Designing an antibody Fv against a putative pre-16S rRNA nuclease

This site poses a problem of mixed chemistry. Acidic side chains cluster along a helix, greasy ones sit on neighboring strands, and arginine and lysine lie close by. A binder has to cover the nonpolar surface without stranding charges of either sign. The target is a putative pre-16S rRNA nuclease from the Patescibacteria group, possibly just one domain of it.

Target sequence: MNILGIDYGTKNIGLAINNDTEIAFPFRSISAGENAVEEIKDVCDEEMIDEIVLGMPTKMNRSQGTLAEEIKEFAEKLKEEINLPLEFEDELLSSEMTKKMMEDYSGKYDKDAVEAAVILQTFLDKNV

Starting Fv: VH: QVQLQQSGAELVKPGASVKLSCKASGYNFTLYEIYWVKQRPGQGLEWIGEIDPDDGETNFNEKFKSKATLTVDKSSSTAYMQLSSLTSEDSAVYYCTRANRKFYWGQGTLVTVSA VL: DIQMTQSPASLSVSVGETVTITCRASENIKKWLAWYQQKQGKSPQLLVYAASKLLDGVPSRFSGSGSGTQYSLKINSLQSEDFGSYYCQHYLRGPWTFGGGTKLEIK

Structure prediction before any mutation:
Amino acid sequence: MNILGIDYGTKNIGLAINNDTEIAFPFRSISAGENAVEEIKDVCDEEMIDEIVLGMPTKMNRSQGTLAEEIKEFAEKLKEEINLPLEFEDELLSSEMTKKMMEDYSGKYDKDAVEAAVILQTFLDKNV
Amino acid sequence: QVQLQQSGAELVKPGASVKLSCKASGYNFTLYEIYWVKQRPGQGLEWIGEIDPDDGETNFNEKFKSKATLTVDKSSSTAYMQLSSLTSEDSAVYYCTRANRKFYWGQGTLVTVSA
Amino acid sequence: DIQMTQSPASLSVSVGETVTITCRASENIKKWLAWYQQKQGKSPQLLVYAASKLLDGVPSRFSGSGSGTQYSLKINSLQSEDFGSYYCQHYLRGPWTFGGGTKLEIK
């Protein structure tokens, strides 16, 4: 099963893939904007993605609710344009896991792609 | 079908420059980095550098940083590598590849540096 | 830079034999390792990614294994079309480096 992990941000969106393994890999980041959904669709087609996992913030105070609403709106656009199952993954990321992945992938992948990989890895670990 | 079609063989003199091309098709060119690899006769594979076709940002193996220049033309889905100040050590087959888990390779371009 | 040490440098074997090629990384590469086959006069072709995943269309007689710093490619019941050169490559972080290669020749 090929799964795409997504770390949504207002400026940049991180992408990660698992390549039919239990191991998440950072893929790349893309710009948030009008082309983002189309580019994600292209990645889904090329990588033969079966399912999307989208990060959702764990702490939802009133000021952070705006980001959560943006993520939900983004998810609806993805569901509309990309006919694939979509699951939310809680973005409560282990600081130890994030730090270790940043060390492992430094020099190749930016923070957004690595954070997408942490999201996807968290999802994969729950379903092992 | 993903394809990387490389330019034809080059015979060049020492001190000259050469520009190699790699035309991509069958996928969204801007979403996948292009890498360049050197292979001298009877020797192994060396990474030269990489280019992100989206913004043109490059990263190089330090050994090749002053030797190679990488560019792209988005409108033609073509990546280029220019090799400068050629010597006999630059005589090799040069490959372009598309990054990520399914590395697609061009057929290679033979560069021969001869006086 | 992460160094990849591949062994052996060459093998002379007969059809039907089983061979094992090894790669050692200078640090833990987290199974971010690929194996390539290169036939004479051709570009390298991916066989294995993520240390153990076979690319679609690669015969099941090929298998990859390993973790941390030690990885292997095994070819069971070697066929005549399997002769050529084999390379490992890590892709954990830049620069991505290759093993020195293994030339597999018919005995």

All structures and binding outcomes here are predictions from modelled interfaces, not measurements. H: and L: mark the binder's heavy and light chains, numbered sequentially rather than by an antibody scheme, and unprefixed residues belong to the target. Each variant is compared with the parent, the best design up to that point.

We begin by changing H:Tyr27 to Arg in CDR-H1, and the predicted outcome is a steep decline. The tyrosine only grazes target Glu46, and the variant has no reliable pose. Nearby acids might seem to invite arginine, but the ring may be needed to support the loop.

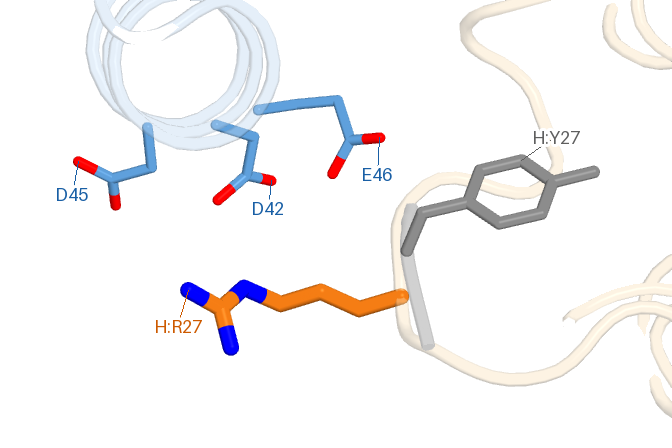
H:Tyr27 to Arg, laid onto the parent's pose near target Asp42, Asp45 and Glu46, with the old side chain gray, the new one orange and target residues blue. Here and below, any dashes link polar atoms that lie close in one sampled model; only those that persist from model to model count as bonds in the text.

For modelled binding, H:Lys102 to Pro in CDR-H3 is very harmful. The lysine just brushes target Met48, and with proline the complex cannot be placed confidently. That faint contact explains little, though proline may impose an unsuitable backbone shape.

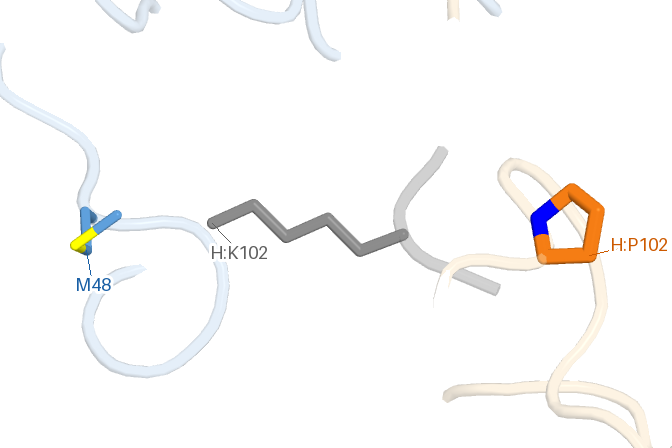
H:Lys102 to Pro, laid onto the parent's pose near target Met48.

Combining H:Arg101 to Pro in CDR-H3 with L:Trp32 to Thr in CDR-L1 has a favorable predicted effect. The arginine lies against target Asn19 and binds Glu47 through a salt bridge and a backbone hydrogen bond. Proline gives up those bonds, keeps Asn19 and reaches nonpolar Ile17. The tryptophan spans Phe25, Pro26, Tyr105 and Tyr109, whereas threonine retains only Phe25.

Meanwhile H:Asn100 leaves Phe27 and hydrogen bonds to Tyr109, and L:Arg93 bonds to the Asp104 backbone. Smaller side chains may let the loops settle better, but neither substitution can be credited alone. Both pass into the new parent.

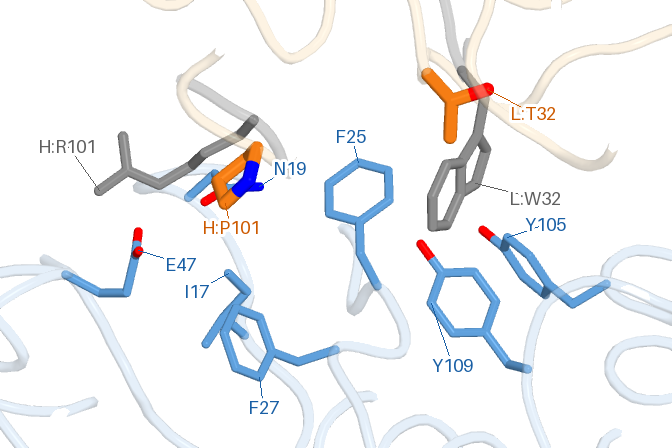
H:Arg101 to Pro and L:Trp32 to Thr, with target Ile17, Asn19, Phe25, Glu47, Tyr105 and Tyr109.

The next variant changes L:Lys30 to Phe in CDR-L1 and L:Trp96 to Leu in CDR-L3, and predicted binding declines. Phenylalanine rests against target Lys100 and Asp104. It removes a like-charge encounter with the former but sacrifices a salt bridge to the latter. Position 96 hardly touches Lys108 either way. L:Arg93 gains contact with Lys108, but H:Glu33 and H:Glu50 lose their salt bridges to it, and the H:Asn100 bond to Tyr109 goes. The blame cannot be divided from this pair, and the parent stays.

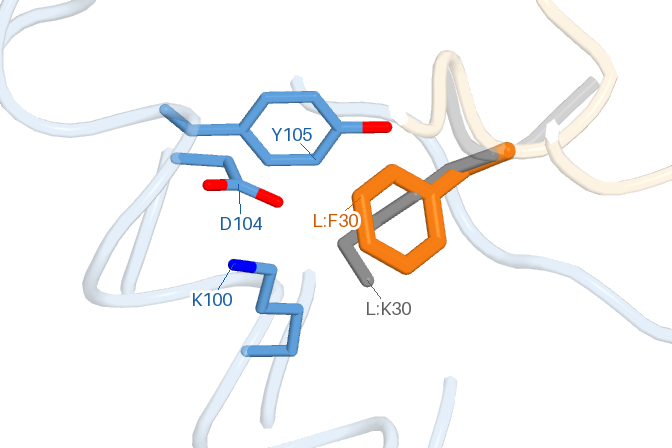
L:Lys30 to Phe, with target Lys100, Asp104 and Tyr105.

Pairing H:Leu31 to Phe in CDR-H1 with L:Asp56 to Asn in CDR-L2 is predicted to do severe harm. The leucine sits against target Glu39 while its backbone hydrogen bonds to Arg28, and the aspartate only skims Met48. No dependable pose emerges. Crowding by the ring is plausible, but the two substitutions are not separated.

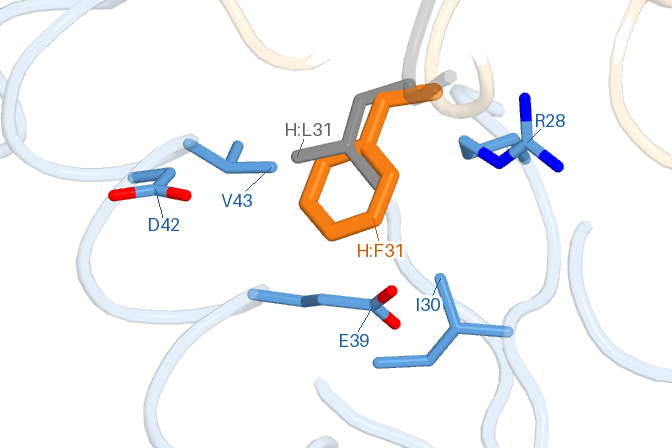
H:Leu31 to Phe, laid onto the parent's pose among target Arg28, Ile30, Glu39, Asp42 and Val43.

H:Thr30 to Trp in CDR-H1, together with framework L:Tyr49 to Val, comes out unfavorable in the model. Threonine lightly touches target Arg28 and Glu39, and the much larger tryptophan manages only a glancing contact with Arg28. Valine loses the tyrosine's packing against Asn19. The pair appears to surrender useful contact for unproductive bulk.

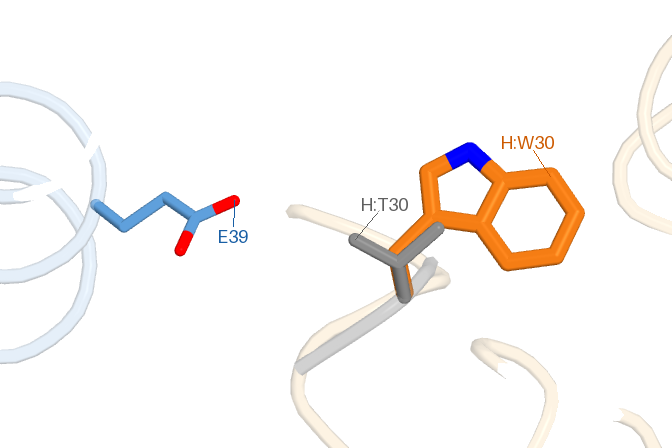
H:Thr30 to Trp, beside target Glu39.

With H:Arg98 to His and H:Pro101 to Lys, both in CDR-H3, the computed outcome is a sharp drop. In the parent, the arginine forms a salt bridge with target Glu46 and the proline packs against Ile17 and Asn19. The variant gives no trustworthy pose. Histidine is shorter and mostly neutral, while lysine puts charge beside an isoleucine, so either could be responsible.

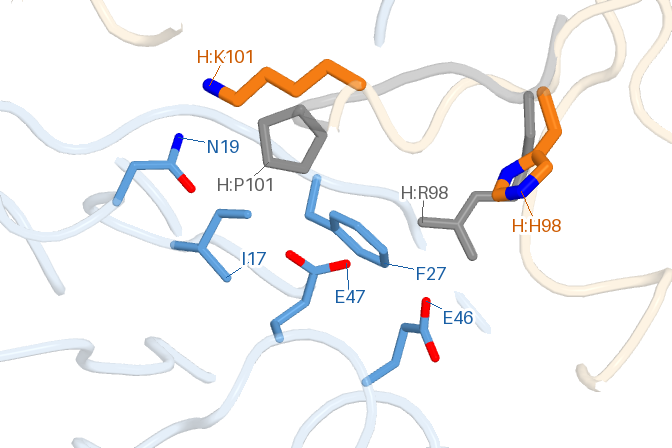
H:Arg98 to His and H:Pro101 to Lys, laid onto the parent's pose by target Ile17, Asn19, Glu46 and Glu47.

For predicted binding, H:Lys102 to Arg is beneficial. Lysine makes only passing contact with target Glu46, Glu47 and Met48. Arginine hydrogen bonds to the Glu46 backbone, lies against Glu47 and forms a salt bridge with it. The charge is unchanged, so the gain probably reflects the reach and broad bonding geometry of the guanidinium group. This becomes the parent.

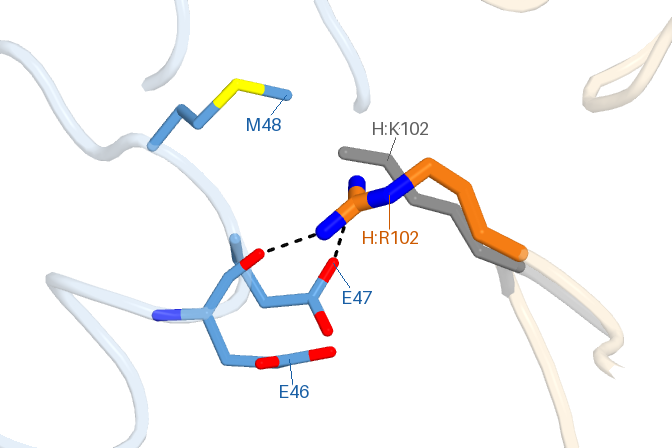
H:Lys102 to Arg, with target Glu46, Glu47 and Met48.

L:Gly94 to Phe in CDR-L3 has essentially no predicted effect. Glycine has no stable contact, and the ring packs against target Lys108. Aromatic rings can suit lysine, but this added contact is not enough by itself, and it is not kept here.

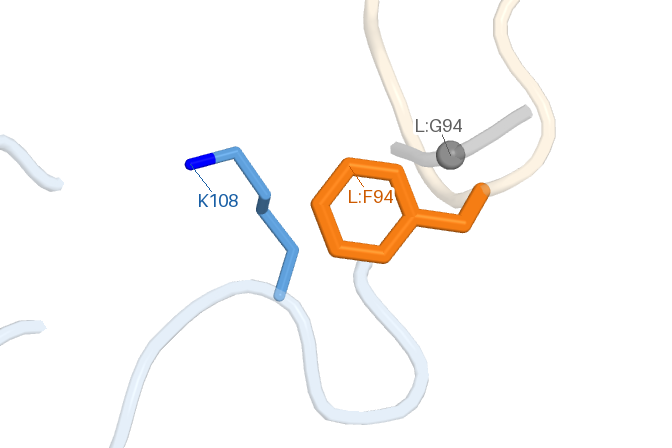
L:Gly94 to Phe, beside target Lys108.

Changing L:Lys30 to Gly brings a decline in modelled binding. The packing and salt bridge with target Asp104 vanish, leaving faint contacts with Thr21 and Ile23. H:Asn100 also loses its bond to Tyr109, H:Arg102 its packing on Glu47, and L:Thr32 its contact with Phe25. The lysine seems to help hold the whole Fv in register.

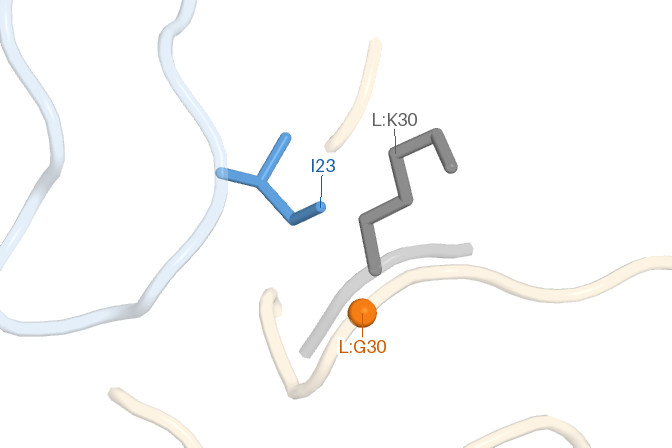
L:Lys30 to Gly, with the parent laid onto the new pose near target Ile23.

H:Arg98 to Lys combined with L:Tyr49 to Arg is harmful in the prediction. Lysine preserves the packing and salt bridge at target Glu46. The new arginine keeps contact with Asn19 and adds hydrogen bonds to it, and L:Lys53 bonds to the Asp20 backbone. However, H:Arg102 loses its Glu46 backbone bond and its Glu47 salt bridge. Those losses may outweigh the gains, though which substitution causes them is unclear.

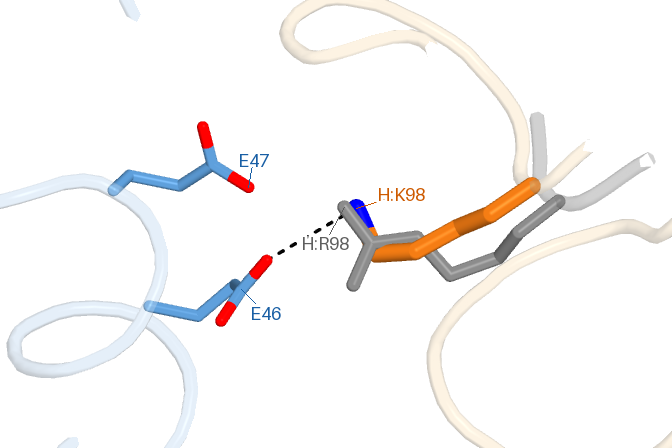
H:Arg98 to Lys, with target Glu46 and Glu47.

The computed effect of H:Leu31 to Asn is strongly unfavorable. Where leucine provides packing on target Glu39 and a backbone bond to Arg28, asparagine yields no convincing pose. Since the variant with phenylalanine also fares badly, this spot probably wants both leucine's shape and its nonpolar character.

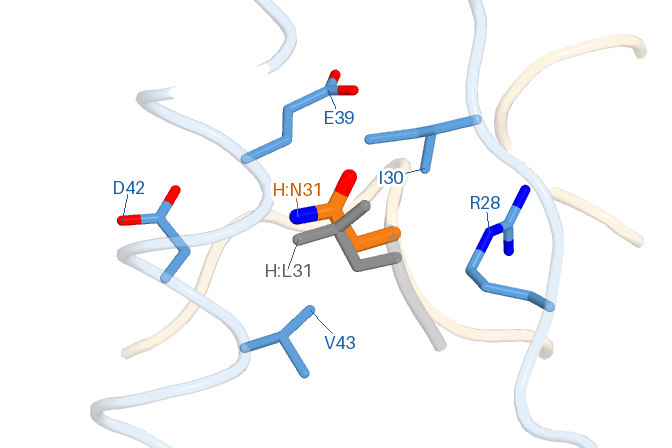
H:Leu31 to Asn, laid onto the parent's pose among target Arg28, Ile30, Glu39, Asp42 and Val43.

When L:Gly94 to Phe and L:Trp96 to Leu are made together, predicted binding improves. Neither original residue holds a steady contact in this parent. Phenylalanine now packs against target Lys108, which leucine only grazes. Lys108 trades its salt bridges with H:Glu33 and H:Glu50 for hydrogen bonds to H:Asn100 and the L:Tyr91 backbone, and H:Glu33 pairs with Arg28 instead.

Because L:Phe94 alone is neutral, the leucine evidently matters, perhaps by making room for this rearrangement. Its earlier pairing with L:Phe30 fares worse, so the benefit may depend on context. Both substitutions enter the parent.

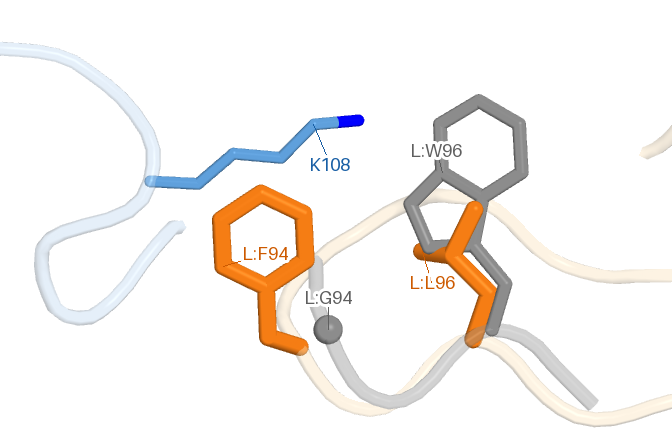
L:Gly94 to Phe and L:Trp96 to Leu, around target Lys108.

For modelled binding, H:Arg102 to Lys with L:Phe94 to Tyr is roughly inconsequential. Tyrosine packs against target Lys108 as phenylalanine does. Lysine drops the salt bridges to Glu46 and Glu47 but keeps the Glu46 backbone bond, which it lacked in the earlier parent. That bond may suffice here, or tyrosine may offset a loss. The parent is unchanged.

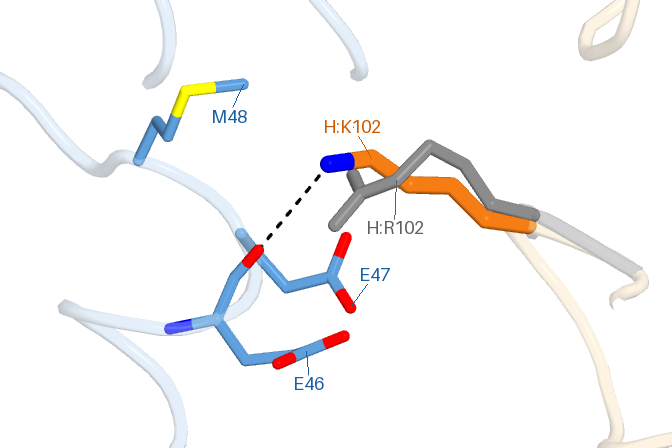
H:Arg102 to Lys, with target Glu46, Glu47 and Met48.

H:Arg102 to Tyr with L:Leu96 to Asn has an unfavorable predicted effect. Tyrosine makes no lasting contact in place of arginine's hold on target Glu46 and Glu47, and asparagine, like leucine, scarcely reaches Lys108. The H:Glu33 bridge to Arg28, the H:Asn100 bond to Lys108 and the H:Pro101 contact with Ile17 disappear, despite new contacts at Phe27, Asp20 and Thr21. Removing a cation from the acidic patch is a likely cost, although asparagine may contribute.

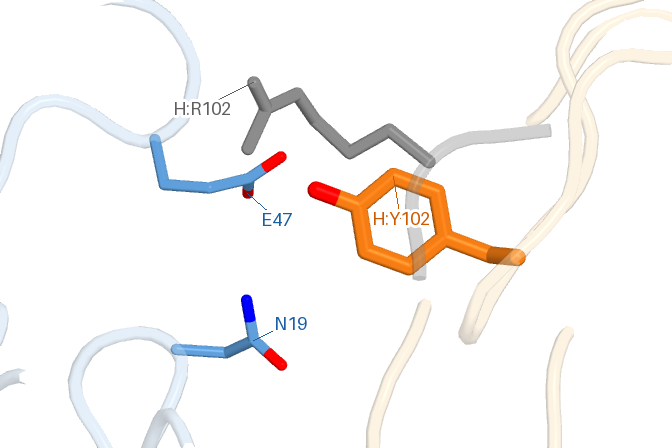
H:Arg102 to Tyr, with the parent laid onto the new pose near target Asn19 and Glu47.

The best design overall carries H:Arg101 to Pro, H:Lys102 to Arg, L:Trp32 to Thr, L:Gly94 to Phe and L:Trp96 to Leu. It is predicted to bind far better than the starting Fv, with a confidently modelled interface.

Final Fv: VH: QVQLQQSGAELVKPGASVKLSCKASGYNFTLYEIYWVKQRPGQGLEWIGEIDPDDGETNFNEKFKSKATLTVDKSSSTAYMQLSSLTSEDSAVYYCTRANPRFYWGQGTLVTVSA VL: DIQMTQSPASLSVSVGETVTITCRASENIKKTLAWYQQKQGKSPQLLVYAASKLLDGVPSRFSGSGSGTQYSLKINSLQSEDFGSYYCQHYLRFPLTFGGGTKLEIK

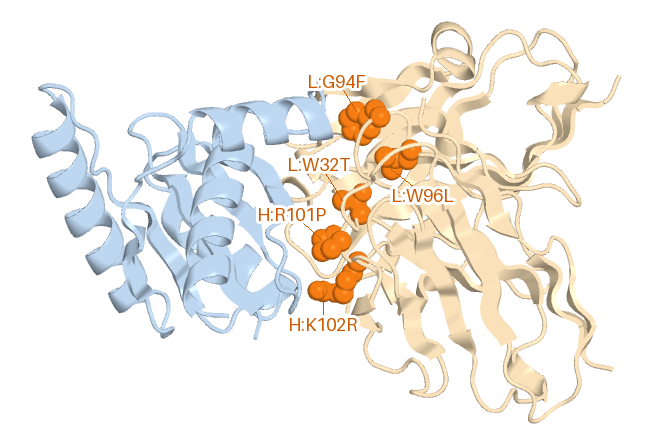
The whole final complex, with the target pale blue, the binder pale orange and side chains that differ from the start as orange spheres.

For this target, the predictions favor long cations facing the acids: H:Arg98 and H:Arg102 at Glu46 and Glu47, and L:Lys30 at Asp104. Lysine may also serve at H:102. The best model adds L:Lys31 at Glu22, L:Lys53 at Asp20, and H:Glu33 and H:Asp52 at Arg28, although these pairings are not tested directly.

Compact residues appear to suit the nonpolar strand surface, with H:Pro101 on Ile17 and L:Thr32 on Phe25. Around Lys108, the favored arrangement is an aromatic ring at L:94, leucine at L:96 and neutral hydrogen bond partners. The predictions also favor keeping H:Tyr27, H:Leu31 and probably L:Tyr49. They argue against proline at H:102, stripping cations from the acidic patches, and counting on extra bulk or hydrogen bonds when established contacts are lost in exchange.